# Editing a minibinder against bacterial chorismate mutase

The target is a bacterial chorismate mutase.

Target sequence: MEIKECKTLEELRKEVDKVDDKIVELIAVRNDYIKQAAKFKHTVDEIKADERIEDVLNHVRHKALTLGVSPNMVVEIYKKMIDDMVETEIAEFRNKGSF

Starting binder sequence: DAEEHGEVDFEGLKEFVEKLLAAVEYYAAQNADDRDEVEYIYDQLYEKLFRIIREARARASSPEGKERLEEFIDWIFRKVTELQRKVRRLRRAR

A model of the two together, with the target as the first chain:
């Protein structure tokens, strides 16, 4: 992605808004893939996926290092997203037999 | 520890990172059962690695220096991955 050279603070803010839109869209896409995982999981322990979560966090730590972005900041973002999705998956797993 | 006035001393940085990883492995292995503590130890490791890489990136001005930096980051990833796998194996063995 090429970074546009902005002439005004207003133009810069509009470019940041576009990036933020893309970030939220990618989070939604990620959530949709995580929701598909429910069909492959048969227990609450599989949904919690402690070792997979470790792998995800380590992957994004490395990516952050490569990009010159704070690994700890990225990890905190991913921990929040993962915690939210684990709660959602558990709720959906328990409702699977109701529908 | 990089020299303040010269080209990046990647061999010196590798030696420093190896000593850092040995210490991290020691403490992470002692706490392998405690996922929260291991994650805290990894957070501290990556904070130091980020600072080391940021300083090296600021000084790696030539194309060769930038290539060496990328190789250094890849090397770090391999070493950290190996360490984390060892800690996981210790946890699984309990």

All structures here are computer models, and all binding effects are predicted from them rather than measured.

## Candidate 1: arginine 35 to aspartate, arginine 91 to glutamate

With these two binder edits, computed binding goes down, so the starting design remains the reference. Arg35 in helix 2 and Arg91 in helix 3 both form salt bridges with the target's Glu54, whereas neither replacement holds a steady contact. Acidic side chains probably suit this negatively charged patch poorly.

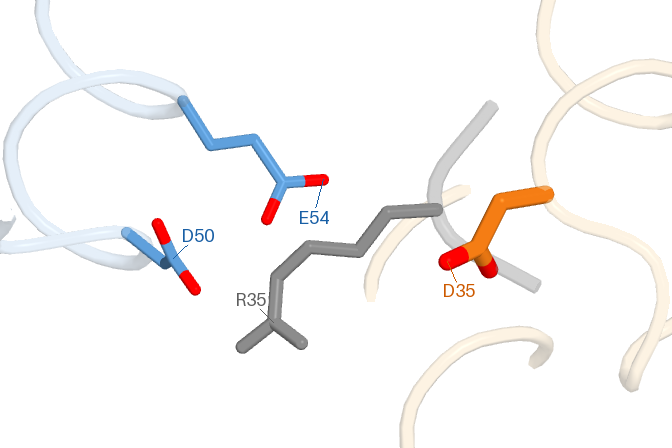
Arginine 35 to aspartate beside target Asp50 and Glu54, with the old side chain gray, the new one orange and target residues blue. In every panel, a dashed line is a polar contact in that particular model; some don't hold up in repeat predictions, and the text doesn't count them.

## Candidate 2: phenylalanine 50 to tyrosine, valine 80 to threonine

The modelled interface improves, and both edits enter the reference. In helix 2, Tyr50 still lies against target Val69, Ser70 and Pro71, though it gives up Leu65 and Gly68. In helix 3, Thr80 adds a hydroxyl and hydrogen-bonds to target His62, where valine had no lasting contact. Either edit could account for the gain.

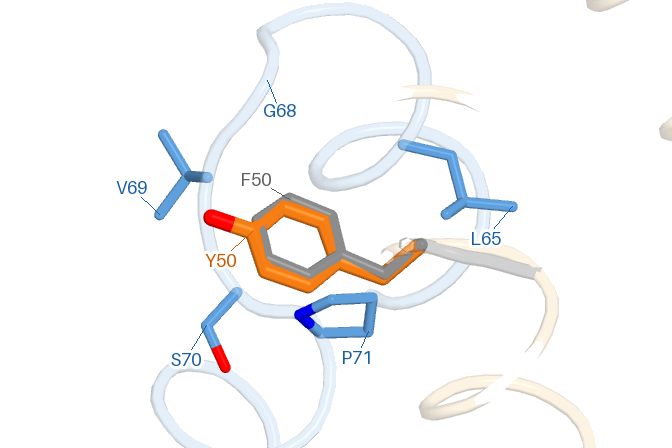
Phenylalanine 50 to tyrosine, with target Leu65 and Gly68 through Pro71.

## Candidate 3: tyrosine 42 to leucine, arginine 92 to lysine

This candidate greatly underperforms in silico and is dropped. Tyr42 in helix 2 brushes target Glu54, Asn58 and Arg61, contacts that leucine loses. In helix 3, Lys92 only grazes target Glu51, with which arginine formed a salt bridge. Keeping a charge does not guarantee keeping its partner.

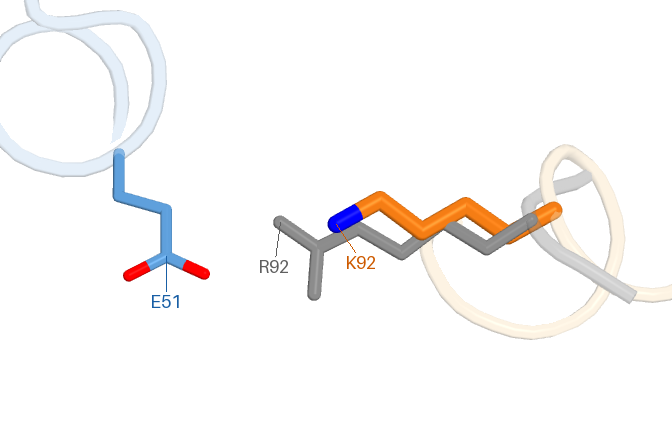
Arginine 92 to lysine near target Glu51, with the old binder laid onto the new pose.

## Candidate 4: tyrosine 46 to methionine, tyrosine 50 to phenylalanine

The pair is predicted to be highly damaging, and the reference stands. In helix 2, Met46 retains packing against target Arg61, Leu65 and Pro71 but loses tyrosine's packing and hydrogen bond with His62. Phe50 keeps its target loop contacts and regains Gly68. Losing the hold on His62 may matter, though neither edit is tested alone.

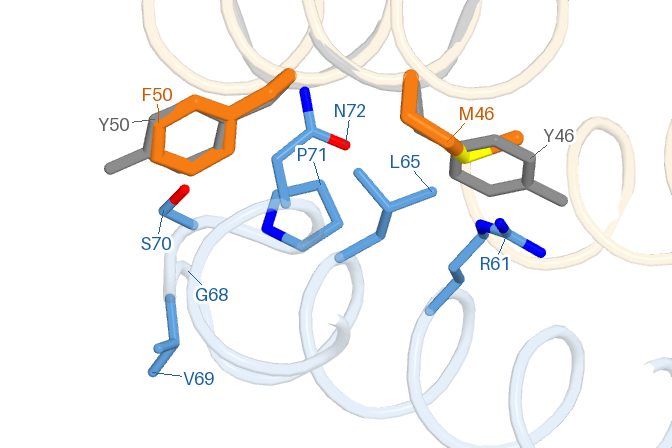
Tyrosine 46 to methionine and tyrosine 50 to phenylalanine, with target Arg61, Leu65 and Gly68 through Asn72.

## Candidate 5: glutamate 39 to isoleucine, arginine 91 to lysine

Computed binding goes down steeply, so neither edit is kept. Glu39 in helix 2 forms a salt bridge with target Arg61, while uncharged isoleucine merely skims Leu57, Arg61 and Lys79. Lys91 loses the bridge to target Glu54, perhaps because lysine lacks arginine's reach and broad charged tip.

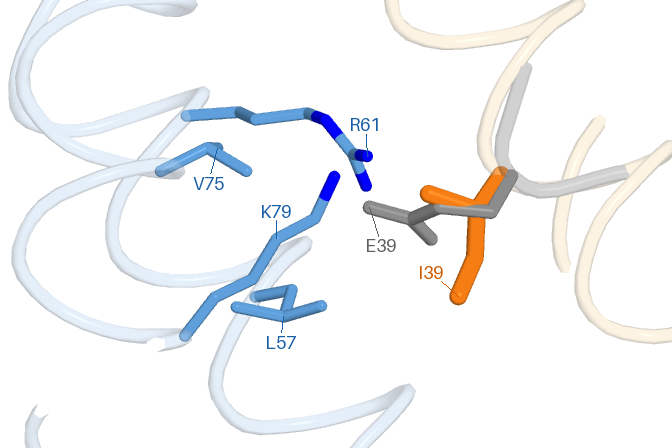
Glutamate 39 to isoleucine among target Leu57, Arg61, Val75 and Lys79.

## Candidate 6: aspartate 43 to histidine, tyrosine 50 to isoleucine

These helix 2 edits are predicted to destabilize the complex severely and are discarded. His43 preserves a backbone hydrogen bond to target Asn72 and packs against it, but forfeits aspartate's salt bridges to Arg61 and Lys79. Ile50 touches target Leu65 and Pro71 while releasing Val69 and Ser70, suggesting that a branched chain covers this loop less well than a ring.

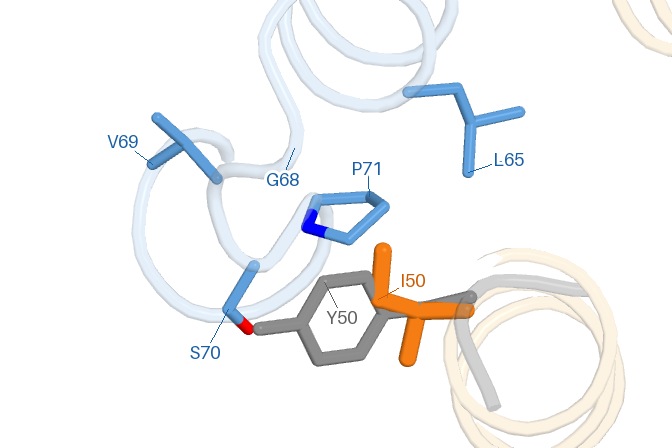
Tyrosine 50 to isoleucine, with target Leu65 and Gly68 through Pro71.

## Candidate 7: aspartate 43 to lysine, tyrosine 50 to asparagine

The modelled interface deteriorates, leaving the reference unchanged. Lys43 also keeps the backbone bond to target Asn72 and loses the salt bridges, and small, polar Asn50 retains only target Pro71. New hydrogen bonds appear elsewhere, but the contacts do not clearly explain why this charge reversal costs less than the previous pair.

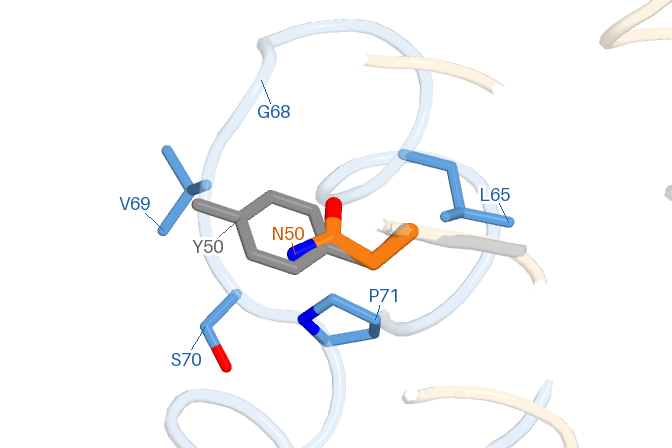
Tyrosine 50 to asparagine, facing target Leu65 and Gly68 through Pro71.

## Candidate 8: tyrosine 42 to aspartate, arginine 88 to asparagine

In silico, this candidate underperforms by a wide margin and is set aside. From helix 3, Arg88 forms salt bridges with target Glu54 and Asp55, rests against Glu51 and hydrogen-bonds to its backbone. Short, neutral asparagine hardly reaches Glu54. Asp42 makes only glancing contact with target Arg61, which loses its bridges to binder Glu39 and Asp43.

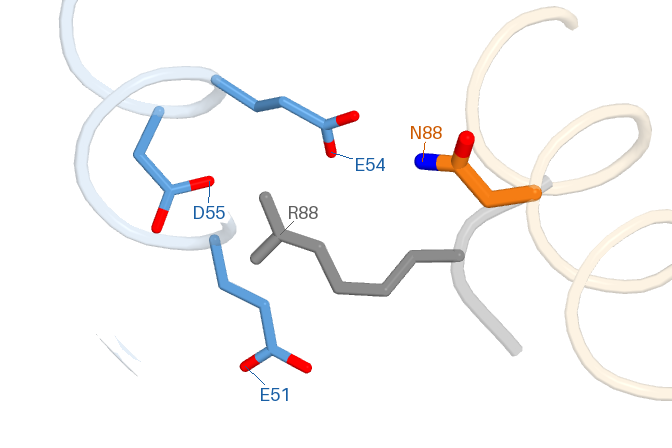
Arginine 88 to asparagine beside target Glu51, Glu54 and Asp55.

## Candidate 9: glutamate 39 to aspartate, tyrosine 46 to glutamine

Together, these helix 2 edits are predicted to be very damaging, and the reference stays. The binder cannot be placed reliably, so its new contacts are unknown. Plausibly, the shorter acid struggles to reach target Arg61, while glutamine cannot replace a ring packed against Arg61, His62, Leu65 and Pro71.

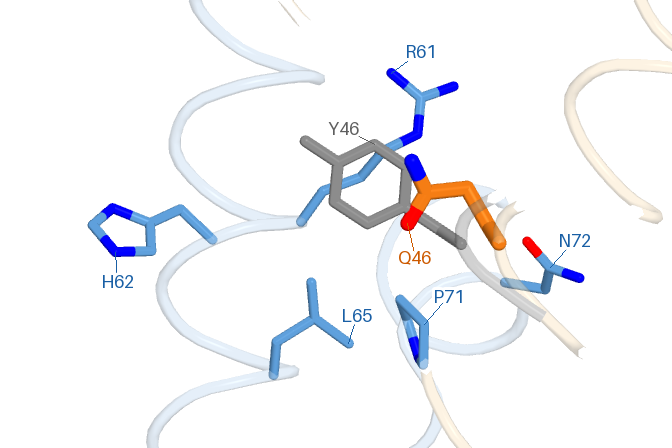
Tyrosine 46 to glutamine, with target Arg61, His62, Leu65, Pro71 and Asn72.

## Candidate 10: leucine 49 to glycine, tyrosine 50 to lysine

Computed binding falls sharply, and both edits are left behind. Again the modelled pose is too uncertain to read. Glycine removes the side chain that met target Leu65 and may loosen helix 2, while lysine puts a flexible, charged chain where a ring covered target Val69 through Pro71.

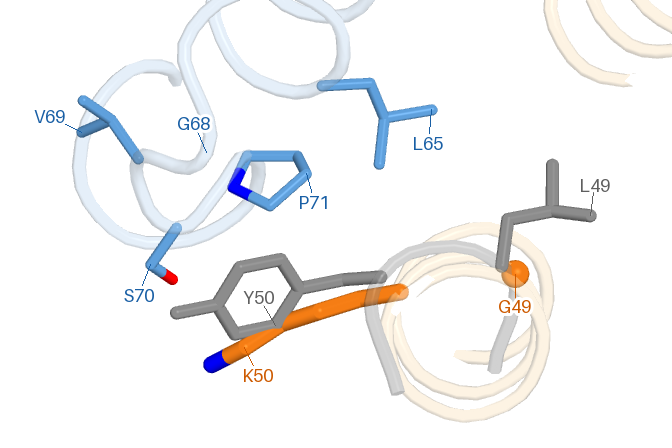
Leucine 49 to glycine and tyrosine 50 to lysine, with target Leu65 and Gly68 through Pro71.

## Candidate 11: arginine 35 to tyrosine, phenylalanine 77 to isoleucine

This candidate outperforms the reference in silico and replaces it. In the outgoing reference, Arg35 packs against target Asp50 and forms a salt bridge with it. Tyr35 trades that bridge for packing across both Asp50 and Glu51. In helix 3, Ile77 meets target His62 as phenylalanine did. The broader packing may help, but the edits' contributions cannot be separated.

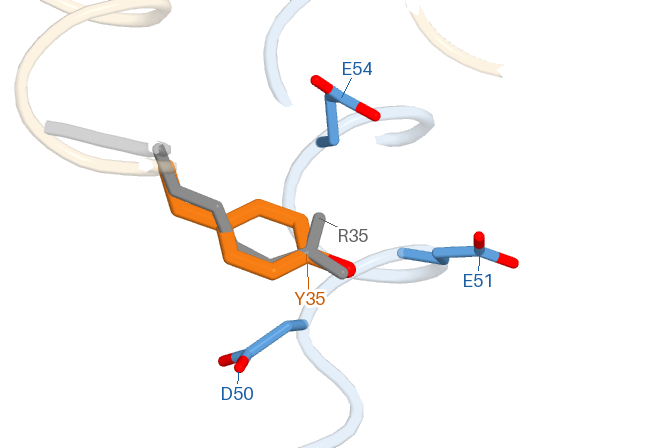
Arginine 35 to tyrosine near target Asp50, Glu51 and Glu54.

## Candidate 12: glutamate 7 to arginine, arginine 54 to glutamine

The edits are predicted to be tolerated, with no clear gain, and are not carried forward. Binder position 7 lies in a loop and has no steady target contact with either side chain. In helix 2, Gln54 newly touches target Gly68, and binder Arg57 gains a hydrogen bond to the backbone of target Leu65. Extra contacts need not raise predicted affinity.

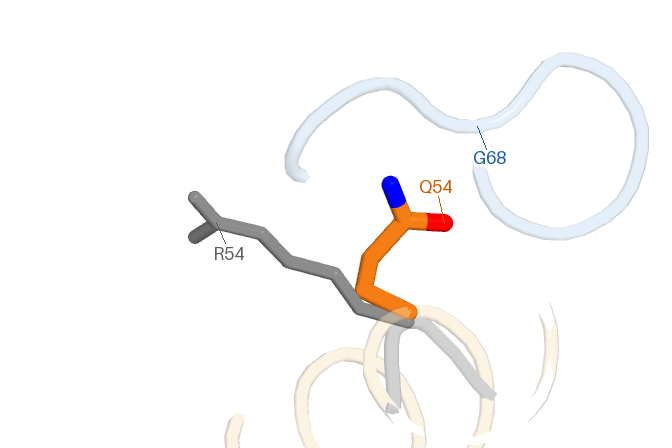
Arginine 54 to glutamine beside target Gly68.

## Candidate 13: alanine 2 to leucine, glutamine 84 to serine

Computed binding stays about level, and the reference is retained. Position 2, in a binder loop, engages the target neither before nor after. In helix 3, Gln84 packs against target Asn58 and hydrogen-bonds to it, whereas the shorter serine only brushes it. That bond appears dispensable.

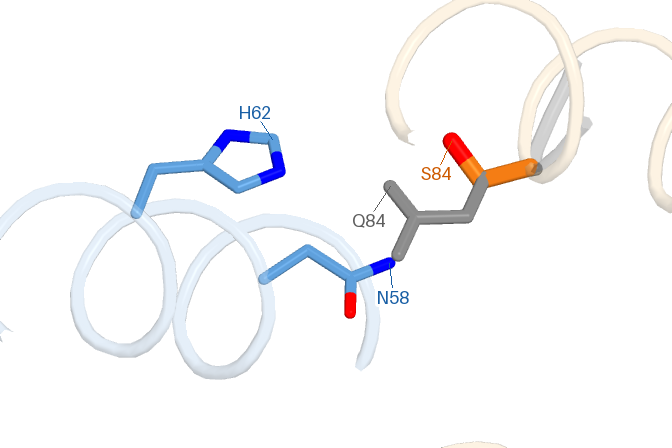
Glutamine 84 to serine, with target Asn58 and His62.

## Candidate 14: arginine 54 to glutamine, glutamine 84 to serine

This combination performs much like the reference in silico and is not adopted. Gln54 again gains contact with target Gly68, and Ser84 again loses the bond to target Asn58. Since each edit also appears in another neutral pair, small effects seem likelier than large ones that cancel.

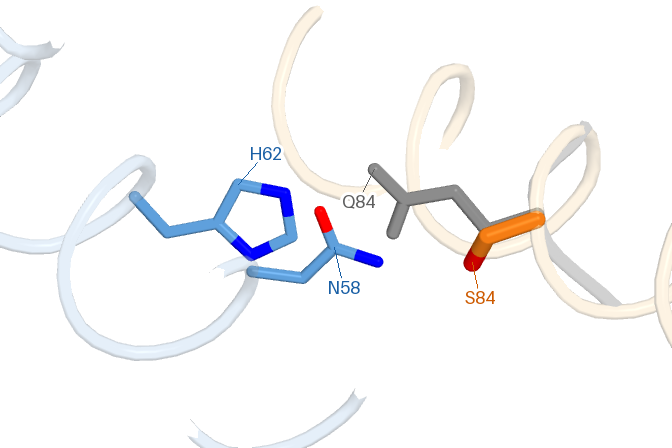
Glutamine 84 to serine in this pairing, near target Asn58 and His62.

## Candidate 15: tyrosine 50 to leucine, isoleucine 76 to valine

The pair is predicted to destabilize the complex, so the reference holds. Leu50 keeps target Ser70 and Pro71 but loses Val69. In helix 3, the smaller Val76 gives up isoleucine's faint contact with target Leu65. Both edits remove bulk, which probably thins the packing in this region.

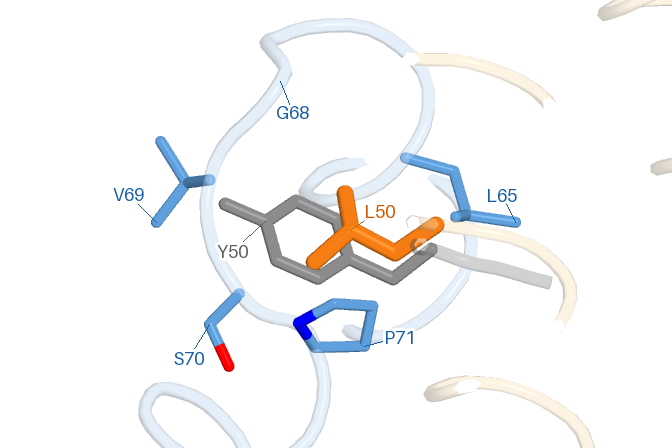
Tyrosine 50 to leucine, with target Leu65 and Gly68 through Pro71.

## Candidate 16: isoleucine 77 to tryptophan, arginine 88 to tyrosine

The modelled interface deteriorates greatly, and these helix 3 edits are rejected. Trp77 lies against target His62, finding no new partner despite its size. Tyr88 still packs against target Glu51 but loses the backbone hydrogen bond and the salt bridges to Glu54 and Asp55, a likely source of the decline.

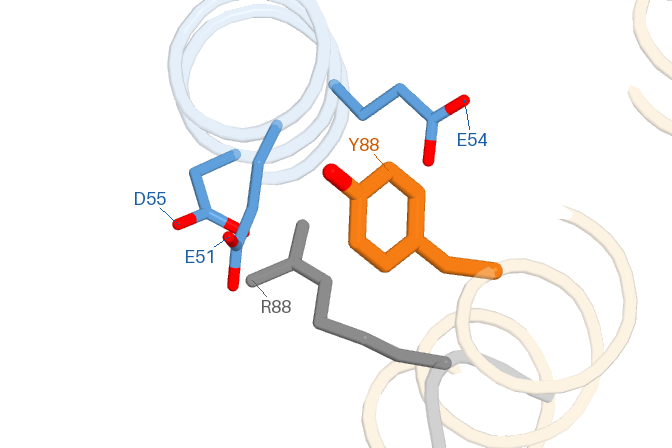
Arginine 88 to tyrosine beside target Glu51, Glu54 and Asp55.

## The final design

Candidate 11 is the best overall and far outperforms the starting design in silico. It carries arginine 35 to tyrosine, phenylalanine 50 to tyrosine, phenylalanine 77 to isoleucine and valine 80 to threonine, and its interface is predicted with confidence.

Final binder sequence: DAEEHGEVDFEGLKEFVEKLLAAVEYYAAQNADDYDEVEYIYDQLYEKLYRIIREARARASSPEGKERLEEFIDWIIRKTTELQRKVRRLRRAR

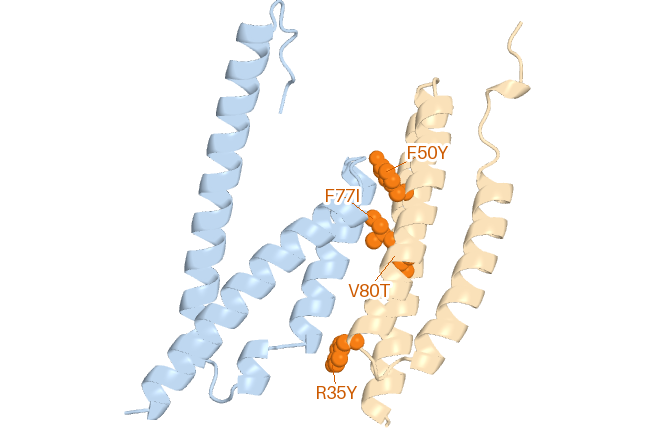
The whole final complex, with the target pale blue, the binder pale orange and side chains that differ from the start as orange spheres.

## What this target wants from a binder

The predictions favor aromatic packing flanked by matched charges, presented on binder helices 2 and 3. Because the edits come in pairs, preferences at single positions remain inferences.

At the center, the models favor tyrosine at binder position 46, against target Arg61, His62, Leu65 and Pro71, and at position 50, over target Val69 through Pro71. Binder Ile53 and Ile77 add nonpolar packing against target Leu65 and His62 respectively, while Tyr46 and Thr80 offer hydrogen bonds to that histidine.

The target's acidic patch of Glu51, Glu54 and Asp55 is best met in these models by arginines at binder positions 88, 91 and 92, with Tyr35 resting on target Asp50 and Glu51. The target's basic residues call for acids: binder Glu39 pairs with target Arg61, and binder Asp43 with both Arg61 and Lys79.

Binder positions 2, 7, 54 and 84 appear tolerant of the edits tried. The predictions argue against placing acids opposite the acidic patch, replacing the helix 3 arginines that bind it even with lysine, removing the charge at 39 or 43, and exchanging the rings at 42, 46 or 50 for nonaromatic side chains.